# Minibinder mutations against a Streptomyces SH3b domain-containing protein

The target was an SH3b domain-containing protein from Streptomyces.

Target sequence: MLSSVKTALALTVGGLALGLLGAATSATAADQIRTPVAGATADQASGAAAYTKYGRVTASTGVKIRSRATTYSGVLGSFYSGAKIALVCKVYGQDVDGNNIWYKLDHRSGWVTARYVKNLDYIPWCR

Starting binder sequence: SEKRREIRELERLFKKANNMIEMIEDELHDLELRAKELERAYKAAKKSGDKAAAREIMRQIRILRAIIRAIKAFLKREKRILRRLRRELRRAA

Backbone model:
């Protein structure tokens, strides 16, 4: 019966919403973990100072480089699909197809939406 | 028709559920990468002889691994439920 499917699906959506809150809270807490690294400050565990961090372009059409964390900003260039790109940190920005995270590029100015980039390393929040 | 309207509402709920699963999977990915980063920090603390730092880092790794396992088990169960419900919708439509 459609009504029984509707009831079960609504309960499942509610459970997923609670699970998302739990996962997001855990990820936020994990990002705030400050670890003593031998001979280093807590900022090394959260920042790019220790080594270059990377992501990979997953969109088949590539990803545009924007002047701000929004598709309403200027296009500064692009990366081809499959490119391994250097990233510094992430911010909340414009939601792109369900993803509101944007990566700041390393070694050049610009931003790319995380919707089209899979991080290969943990990318800390920008300060 | 009322049945057609009901089916459209159910399809909207399935899309919402799939989007939420994707978001949870994105959070899980970040947690797994954080765990790898902590493992590197643990090895550095051990190499330097900083036993207190190593012990604290390992405690955090264990907590994070437990969270990751729980999220994976949750996702597996929810995906199975959604597959069953999608089959039931197809049969009723």
């Amino acid at each position: 019966m459609l009504s029984s499917v509707k009831t079960a699906l609504a309960l499942t959506v509610g459970g997923l919403a609670l699970g998302l809150l739990g996962a997001a809270t855990s990820a936020t807490a994990a990002d705030q973990i400050r670890t003593p690294v031998a001979g280093a400050t807590a900022d090394q565990a959260s920042g790019a100072a220790a080594y270059t961090k990377y992501g990979r372009v997953t969109a088949s059409t590539g990803v545009k480089i924007r002047s701000r964390a929004t598709t309403y900003s200027g296009v500064l260039g692009s990366f081809y699909s499959g490119a391994k790109i250097a990233l510094v940190c992430k911010v909340y920005g414009q939601d792109v197809d369900g993803n509101n995270i944007w990566y700041k590029l390393d070694h050049r100015s610009g931003w790319v939406t995380a919707r089209y980039v899979k991080n290969l390393d943990y990318i800390p929040w920008c300060r | 028709s009322e049945k057609r309207r009901e089916i459209r509402e159910l399809e909207r709920l399935f899309k919402k559920a799939n989007n939420m699963i994707e978001m949870i999977e994105d959070e899980l990915h970040d947690l797994e990468l954080r765990a790898k980063e902590l493992e590197r920090a643990y090895k550095a603390a051990k190499k330097s002889g900083d036993k207190a730092a190593a012990r604290e880092i390992m405690r955090q790794i264990r907590i994070l691994r437990a969270i990751i396992r729980a999220i994976k088990a949750f996702l597996k169960r929810e995906k199975r439920i959604l597959r069953r419900l999608r089959r039931e919708l197809r049969r009723a439509a």

Every structure and outcome here was predicted by computer, and none was measured in a lab.

## p.Asp30Val

Replacing Asp30 in the binder's first helix with valine was predicted to be deleterious. The aspartate had formed a salt bridge with target Lys90 and a hydrogen bond with target Asn119. Valine can make neither, which may explain why the mutant could not be placed reliably on the target. The starting design remained the incumbent, the best design so far.

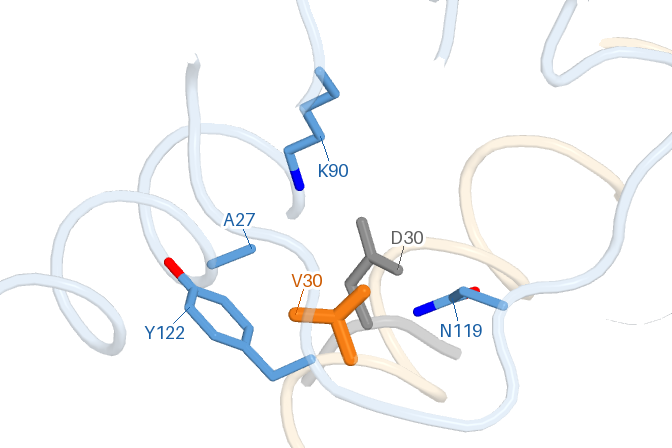
Binder p.Asp30Val, with the old side chain in gray, the new one in orange and target Ala27, Lys90, Asn119 and Tyr122 in blue. Only one of the repeated predictions is pictured each time, with dashes for its possible hydrogen bonds; the text follows the consensus of the predictions, so the two can differ.

## p.Glu37Gly

Computed binding went down with p.Glu37Gly, also in the first helix, and the mutation was dropped. Binder Glu37 had paired with the positive charge of target Lys53. Glycine removes that side chain and tends to loosen helices. Either could have mattered, but the modelled complex was too uncertain to tell.

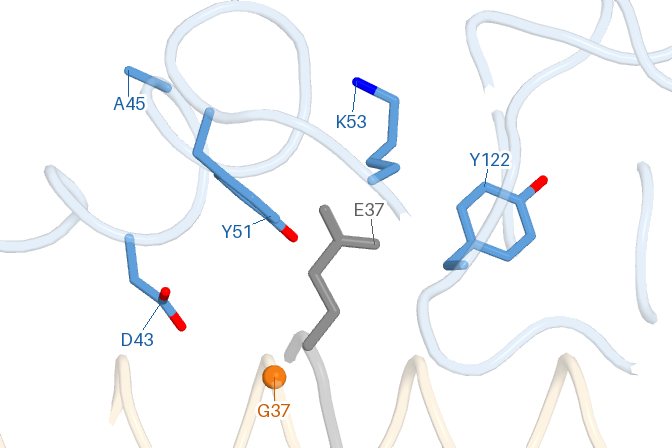
Binder p.Glu37Gly with target Asp43, Tyr51, Lys53 and Tyr122.

## p.Leu89Phe

Near the end of the second helix, p.Leu89Phe was predicted to be beneficial. Binder Leu89 had only grazed target Leu2, whereas phenylalanine packed against it, suggesting that the larger ring filled a hydrophobic gap. Nearby, binder Leu10 gained contact with target Leu2 as binder Ile7 lost it. This design became the incumbent.

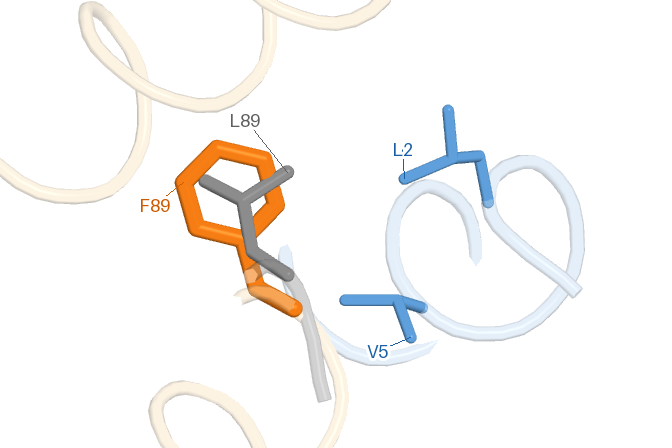
Binder p.Leu89Phe with target Leu2 and Val5.

## p.His29Phe, p.Asp30Asn and p.Ile63Arg

Together, p.His29Phe, p.Asp30Asn and p.Ile63Arg were computed to be unfavorable. In the binder's first helix, Phe29 still lay against target Lys118 and Asn119 but lacked the histidine's hydrogen bonds to the latter. Binder Asn30 kept a hydrogen bond to target Asn119 while giving up the salt bridge to Lys90. Position 63, in the second helix, had no lasting target contact in either form. The lost polar bonds were a plausible cause, though no single mutation could be blamed. None was kept.

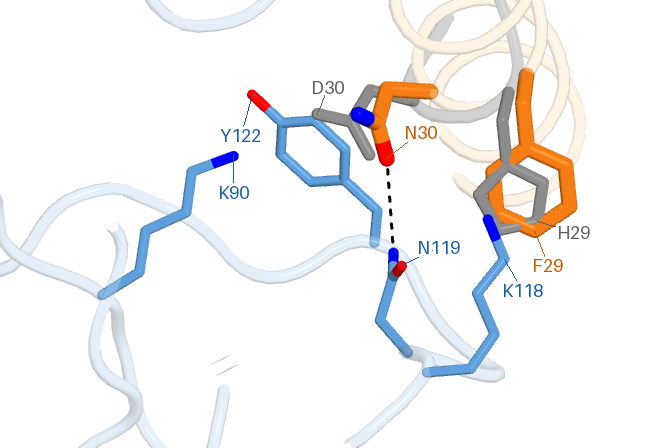
Binder p.Asp30Asn and p.His29Phe with target Lys90, Lys118, Asn119 and Tyr122.

## p.Asp30Asn, p.Ala53Arg and p.Leu64Thr

Computed binding went up with p.Asp30Asn, p.Ala53Arg and p.Leu64Thr. Binder Asn30 stayed in contact with target Asn119 and Tyr122, and exchanged the Lys90 salt bridge for a hydrogen bond to the backbone of target Ile123. Unlike a carboxylate, an amide can donate hydrogen bonds as well as accept them, which may suit this site.

In the second helix, Arg53 only brushed target Thr35 and Val37, where alanine had rested on target Pro36, and Thr64 lost the leucine's faint contact with target Ala30. Elsewhere, binder Asn19 and Met23 reached the target loop at Gly98 and Asn99. All three mutations joined the incumbent, their separate contributions unresolved by this comparison.

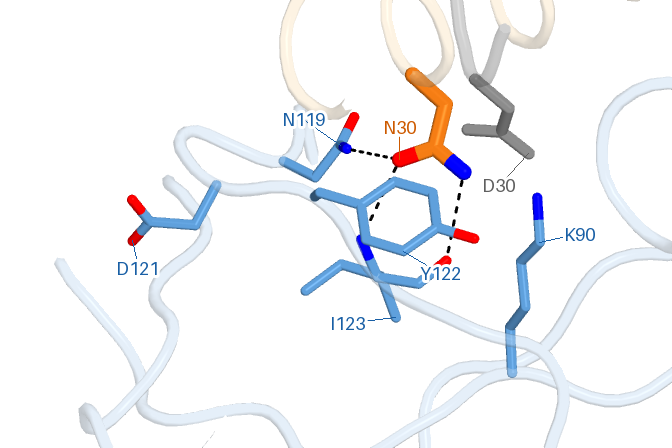
Binder p.Asp30Asn with target Lys90, Asn119, Tyr122 and Ile123.

## p.Glu37Tyr

The mutation p.Glu37Tyr was predicted to be strongly harmful and was discarded. Binder Glu37 had bridged to target Lys53 and leaned on target Tyr122, but the tyrosine settled against target Tyr51 instead. Binder Met23 also lost target Asn99 and Ile101, and binder Asn30 lost its backbone hydrogen bond. A bulky, uncharged ring here appeared to disturb contacts well along the helix.

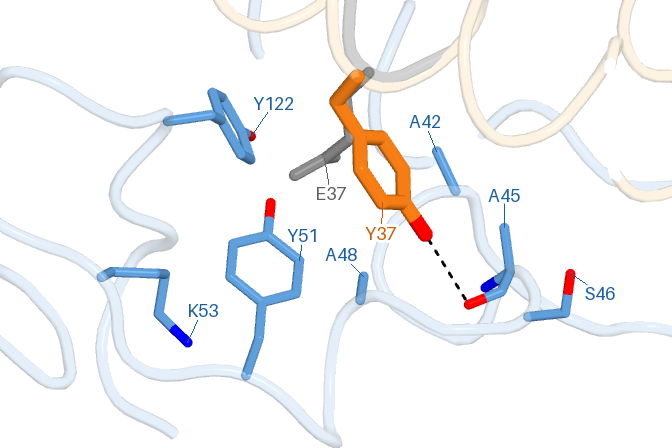
Binder p.Glu37Tyr with target Tyr51, Lys53 and Tyr122.

## p.Arg53Ala

The reversion p.Arg53Ala was computed to be unfavorable, so Arg53 stayed. The arginine had touched target Thr35 and Val37 only lightly, and alanine made no persistent contact. This isolated a predicted contribution from binder Arg53, although such slight contacts did little to explain it.

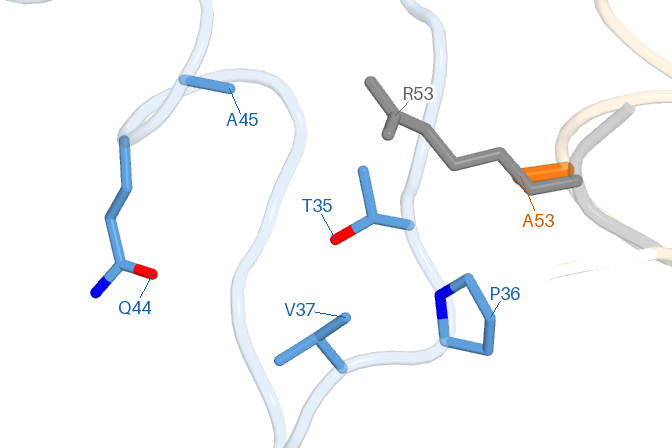
Binder p.Arg53Ala with target Thr35, Pro36 and Val37.

## p.Leu10Tyr, p.Asn30Tyr and p.Glu37Met

Computed binding went down sharply with p.Leu10Tyr, p.Asn30Tyr and p.Glu37Met, and the incumbent stood. Along the first helix, Leu10 had nestled among target Leu2, Val5 and Lys6, Asn30 had bonded to target Asn119 and Ile123, and Glu37 had paired with target Lys53. The mutant had no dependable placement on the target. Added bulk and lost polar bonds were both possible causes, and could not be separated.

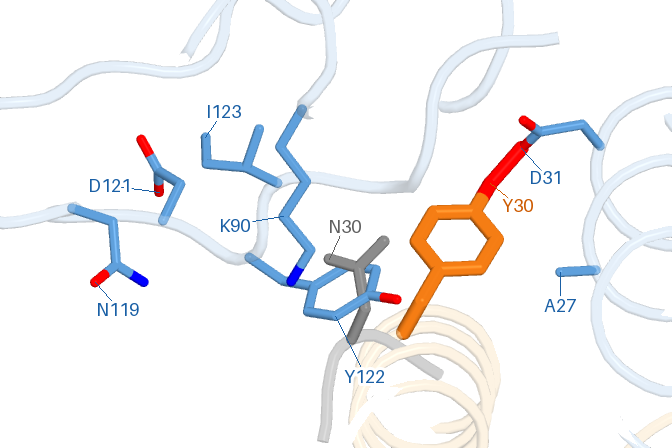
Binder p.Asn30Tyr with target Lys90, Asn119, Tyr122 and Ile123.

## p.Glu37Gln and p.Ala52Leu

The pair p.Glu37Gln and p.Ala52Leu was predicted to be highly deleterious and was not retained. Binder Gln37 lost the salt bridge to target Lys53 and scarcely reached Tyr122, while binder Asn19 and Met23 parted from target Gly98, Asn99 and Ile101. Position 52, in the second helix, had no stable target contact before or after. Because glutamine is about the size of glutamate, the result suggested that charge mattered at position 37, though an effect of Leu52 could not be excluded.

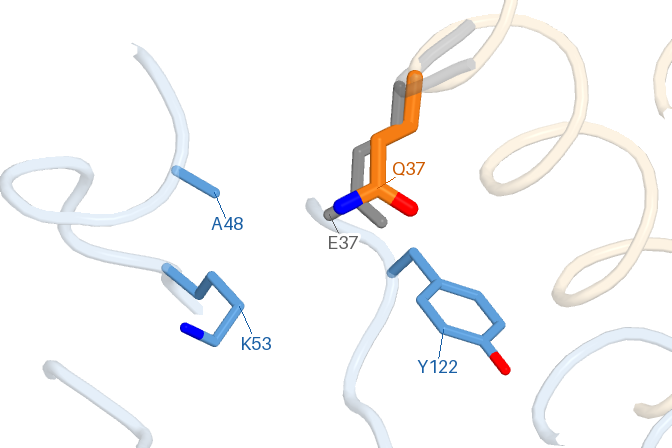
Binder p.Glu37Gln with target Ala48, Lys53 and Tyr122.

## p.Asn30Asp and p.Arg53Ala

The double reversion p.Asn30Asp and p.Arg53Ala was computed to be very unfavorable. Binder Asp30 regained the salt bridge to target Lys90 but lost Tyr122 and the Ile123 backbone, and binder Ala53 held no regular contact. Packing against target Gly98, Asn99 and Ile101 also disappeared. Since p.Arg53Ala alone had cost less, asparagine seemed the better residue at position 30, even without a salt bridge. The incumbent was unchanged.

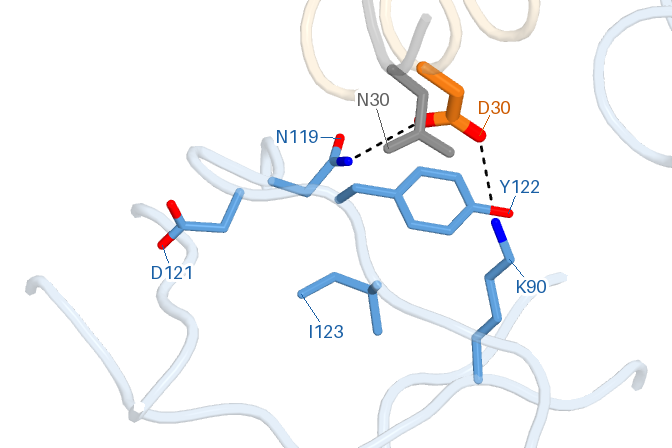
Binder p.Asn30Asp with target Lys90, Asn119, Tyr122 and Ile123.

## p.Glu6Met, p.Ile71Tyr and p.Ala92Met

A design carrying p.Glu6Met, p.Ile71Tyr and p.Ala92Met was predicted to be harmful and was set aside. In the first helix, Met6 touched target Leu2 and Lys6 but lost the glutamate's salt bridge to the lysine. In the second, Tyr71 added hydrogen bonds to the target backbone at Gly19 and Ala23, and Met92 extended its packing to target Val5. The lost charge pair may have outweighed these gains, but the mutations were not tried separately.

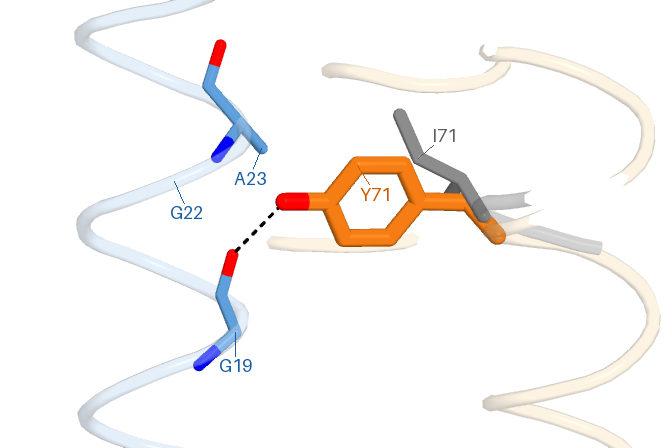
Binder p.Ile71Tyr with target Gly19, Gly22 and Ala23.

## p.Asn30Thr and p.Ala93Ser

With p.Asn30Thr and p.Ala93Ser, computed binding went down steeply, and neither was carried forward. No trustworthy arrangement of the complex emerged. The binder's terminal Ala93 had merely skimmed target Leu2, so position 30 was the likelier cause. Threonine is shorter than asparagine and branches next to the backbone, and it may have been unable to reach both target Asn119 and Ile123.

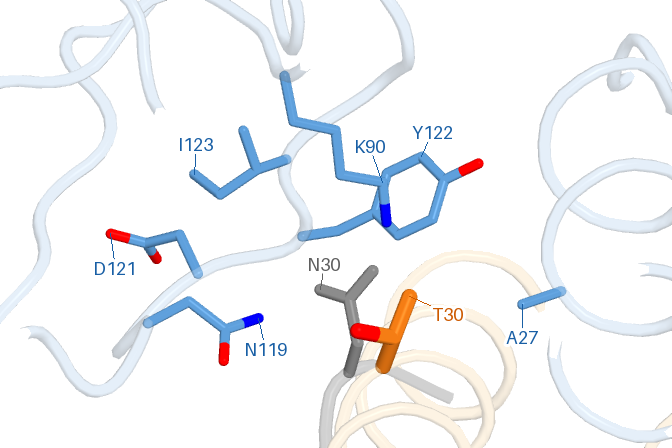
Binder p.Asn30Thr with target Lys90, Asn119, Tyr122 and Ile123.

## p.Glu6Lys and p.Ile67Asn

Combining p.Glu6Lys with p.Ile67Asn was predicted to be deleterious, leaving the incumbent in place. The charge reversal at binder position 6 removed the salt bridge to target Lys6 and most of the contact with target Leu2. In the second helix, Asn67 stayed against target Ser26 and added a hydrogen bond to it. Both designs that replaced Glu6 thus hinted at a preference for an acid there, though neither isolated it.

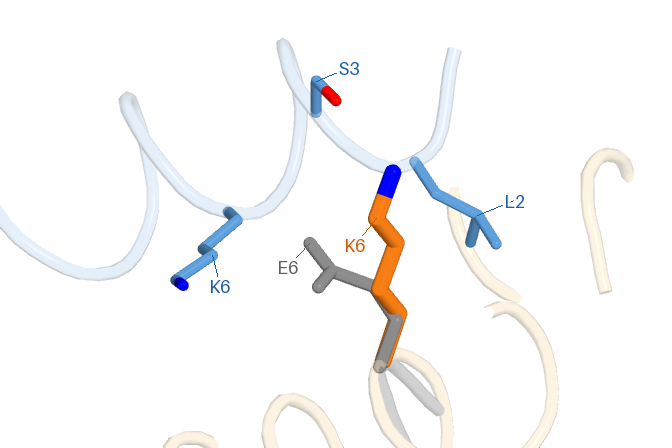
Binder p.Glu6Lys with target Leu2, Ser3 and Lys6.

## p.Met23Thr and p.Glu27Arg

The first-helix mutations p.Met23Thr and p.Glu27Arg were computed to be strongly unfavorable and were dropped. Binder Met23 had spanned target Leu20, Asn99 and Ile101, whereas threonine reached only Leu20. Binder Arg27 lost the glutamate's salt bridge to target Lys90 and its contact with Ala23. Binder Asn30 also came away from target Tyr122 and Ile123. Shorter reach, reversed charge or both could have been responsible.

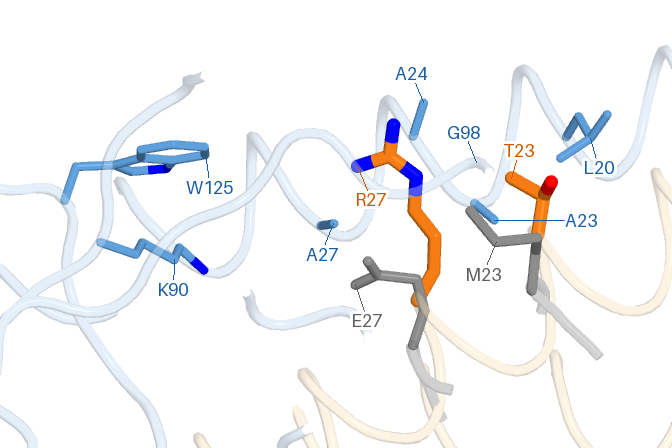
Binder p.Glu27Arg and p.Met23Thr with target Leu20, Ala23, Ala24 and Lys90.

## p.Leu10Ile and p.Ile57Val

The pair p.Leu10Ile and p.Ile57Val was predicted to be highly beneficial. In the first helix, Ile10 kept contact with target Leu2 and Lys6 but not Val5. In the second, Val57 packed against target Ile33, where isoleucine had found no steady partner. Binder Glu6 gained a hydrogen bond to the backbone of target Ser3, binder Arg34 gained one to target Thr35, and binder Leu13 met target Ala10. Some packing at target Gly19 and Asn119 was lost. Small changes of hydrophobic shape may have let the helices seat better, but neither mutation could be credited alone. Both entered the incumbent.

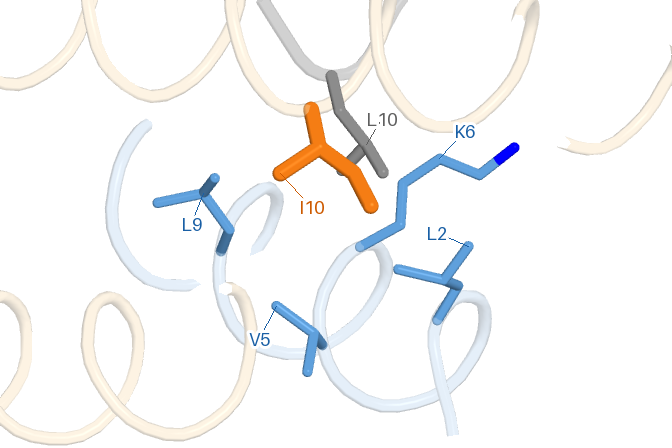
Binder p.Leu10Ile with target Leu2, Val5, Lys6 and Leu9.

## p.Ile21Val and p.His29Phe

The pair p.Ile21Val and p.His29Phe was predicted to be very harmful and was not kept. In the first helix, Val21 preserved the contact with target Leu16, while Phe29 lay against target Lys118 and Asn119 without the histidine's hydrogen bond to the Asn119 backbone. Contacts with target Ala10, Thr35 and Gly98 were also lost. Both designs containing Phe29 had fared worse, suggesting that histidine's polar ring mattered, although other mutations were present each time.

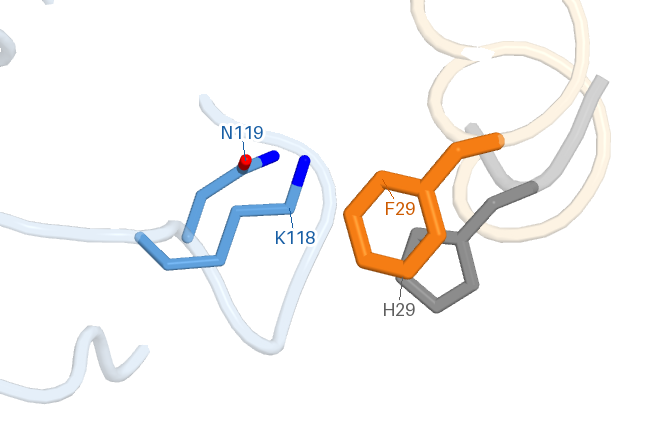
Binder p.His29Phe with target Lys118 and Asn119.

## The best design

The best design carried p.Leu10Ile, p.Asp30Asn, p.Ala53Arg, p.Ile57Val, p.Leu64Thr and p.Leu89Phe. Its interface was modelled with confidence, and its predicted binding was far better than that of the starting design.

Final binder sequence: SEKRREIREIERLFKKANNMIEMIEDELHNLELRAKELERAYKAAKKSGDKARAREVMRQIRITRAIIRAIKAFLKREKRILRRLRREFRRAA

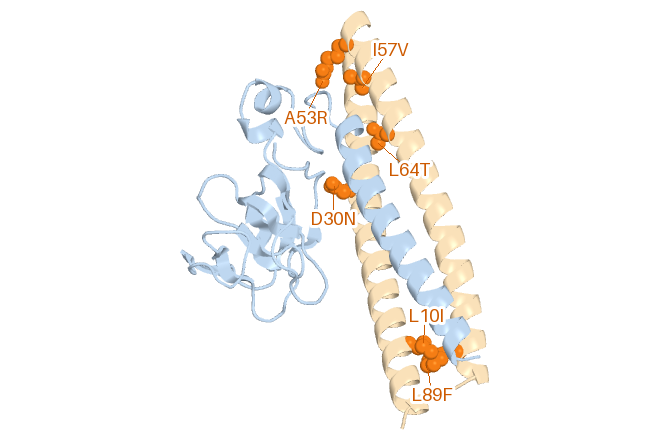
The final complex, with the target in pale blue, the binder in pale orange and side chains that differ from the start as orange spheres.

## What the predictions favored

Along the target's N-terminal helix, the predictions favored a hydrophobic binder face. Binder Ile10, Leu13, Phe14, Met20, Ile24, Phe74, Leu85 and Phe89 covered target Leu2, Leu9, Leu16 and Leu20. Of these, only Phe89 was shown to help on its own, and most were never varied. An acidic Glu6 seemed to suit the end of this face, near target Ser3 and Lys6.

In the middle of the binder's first helix, the predictions favored specific side chains: a long, hydrophobic Met23 reaching target Asn99 and Ile101, an acidic Glu27 opposite target Lys90, and hydrogen-bonding His29 and Asn30 by target Asn119, with Asn30 also reaching the Ile123 backbone. The evidence was firmest for Asn30 and for Glu37 further along. Every design that replaced Glu37 did worse, yet in the final model it contacted target Thr35 and Val37 and sat near the like charge of Asp121, so its earlier salt bridge to Lys53 was probably not the whole explanation.

Beside the target loop around Ile33, the predictions favored binder Arg53, which finally bonded to the backbone of target Arg34, and a compact Val57, tested only together with Ile10.

They disfavored designs that removed the acids at binder positions 6, 27 or 37, shortened Met23, put phenylalanine at 29, or put valine, threonine or tyrosine at 30. Extra contacts alone were no assurance of better computed binding.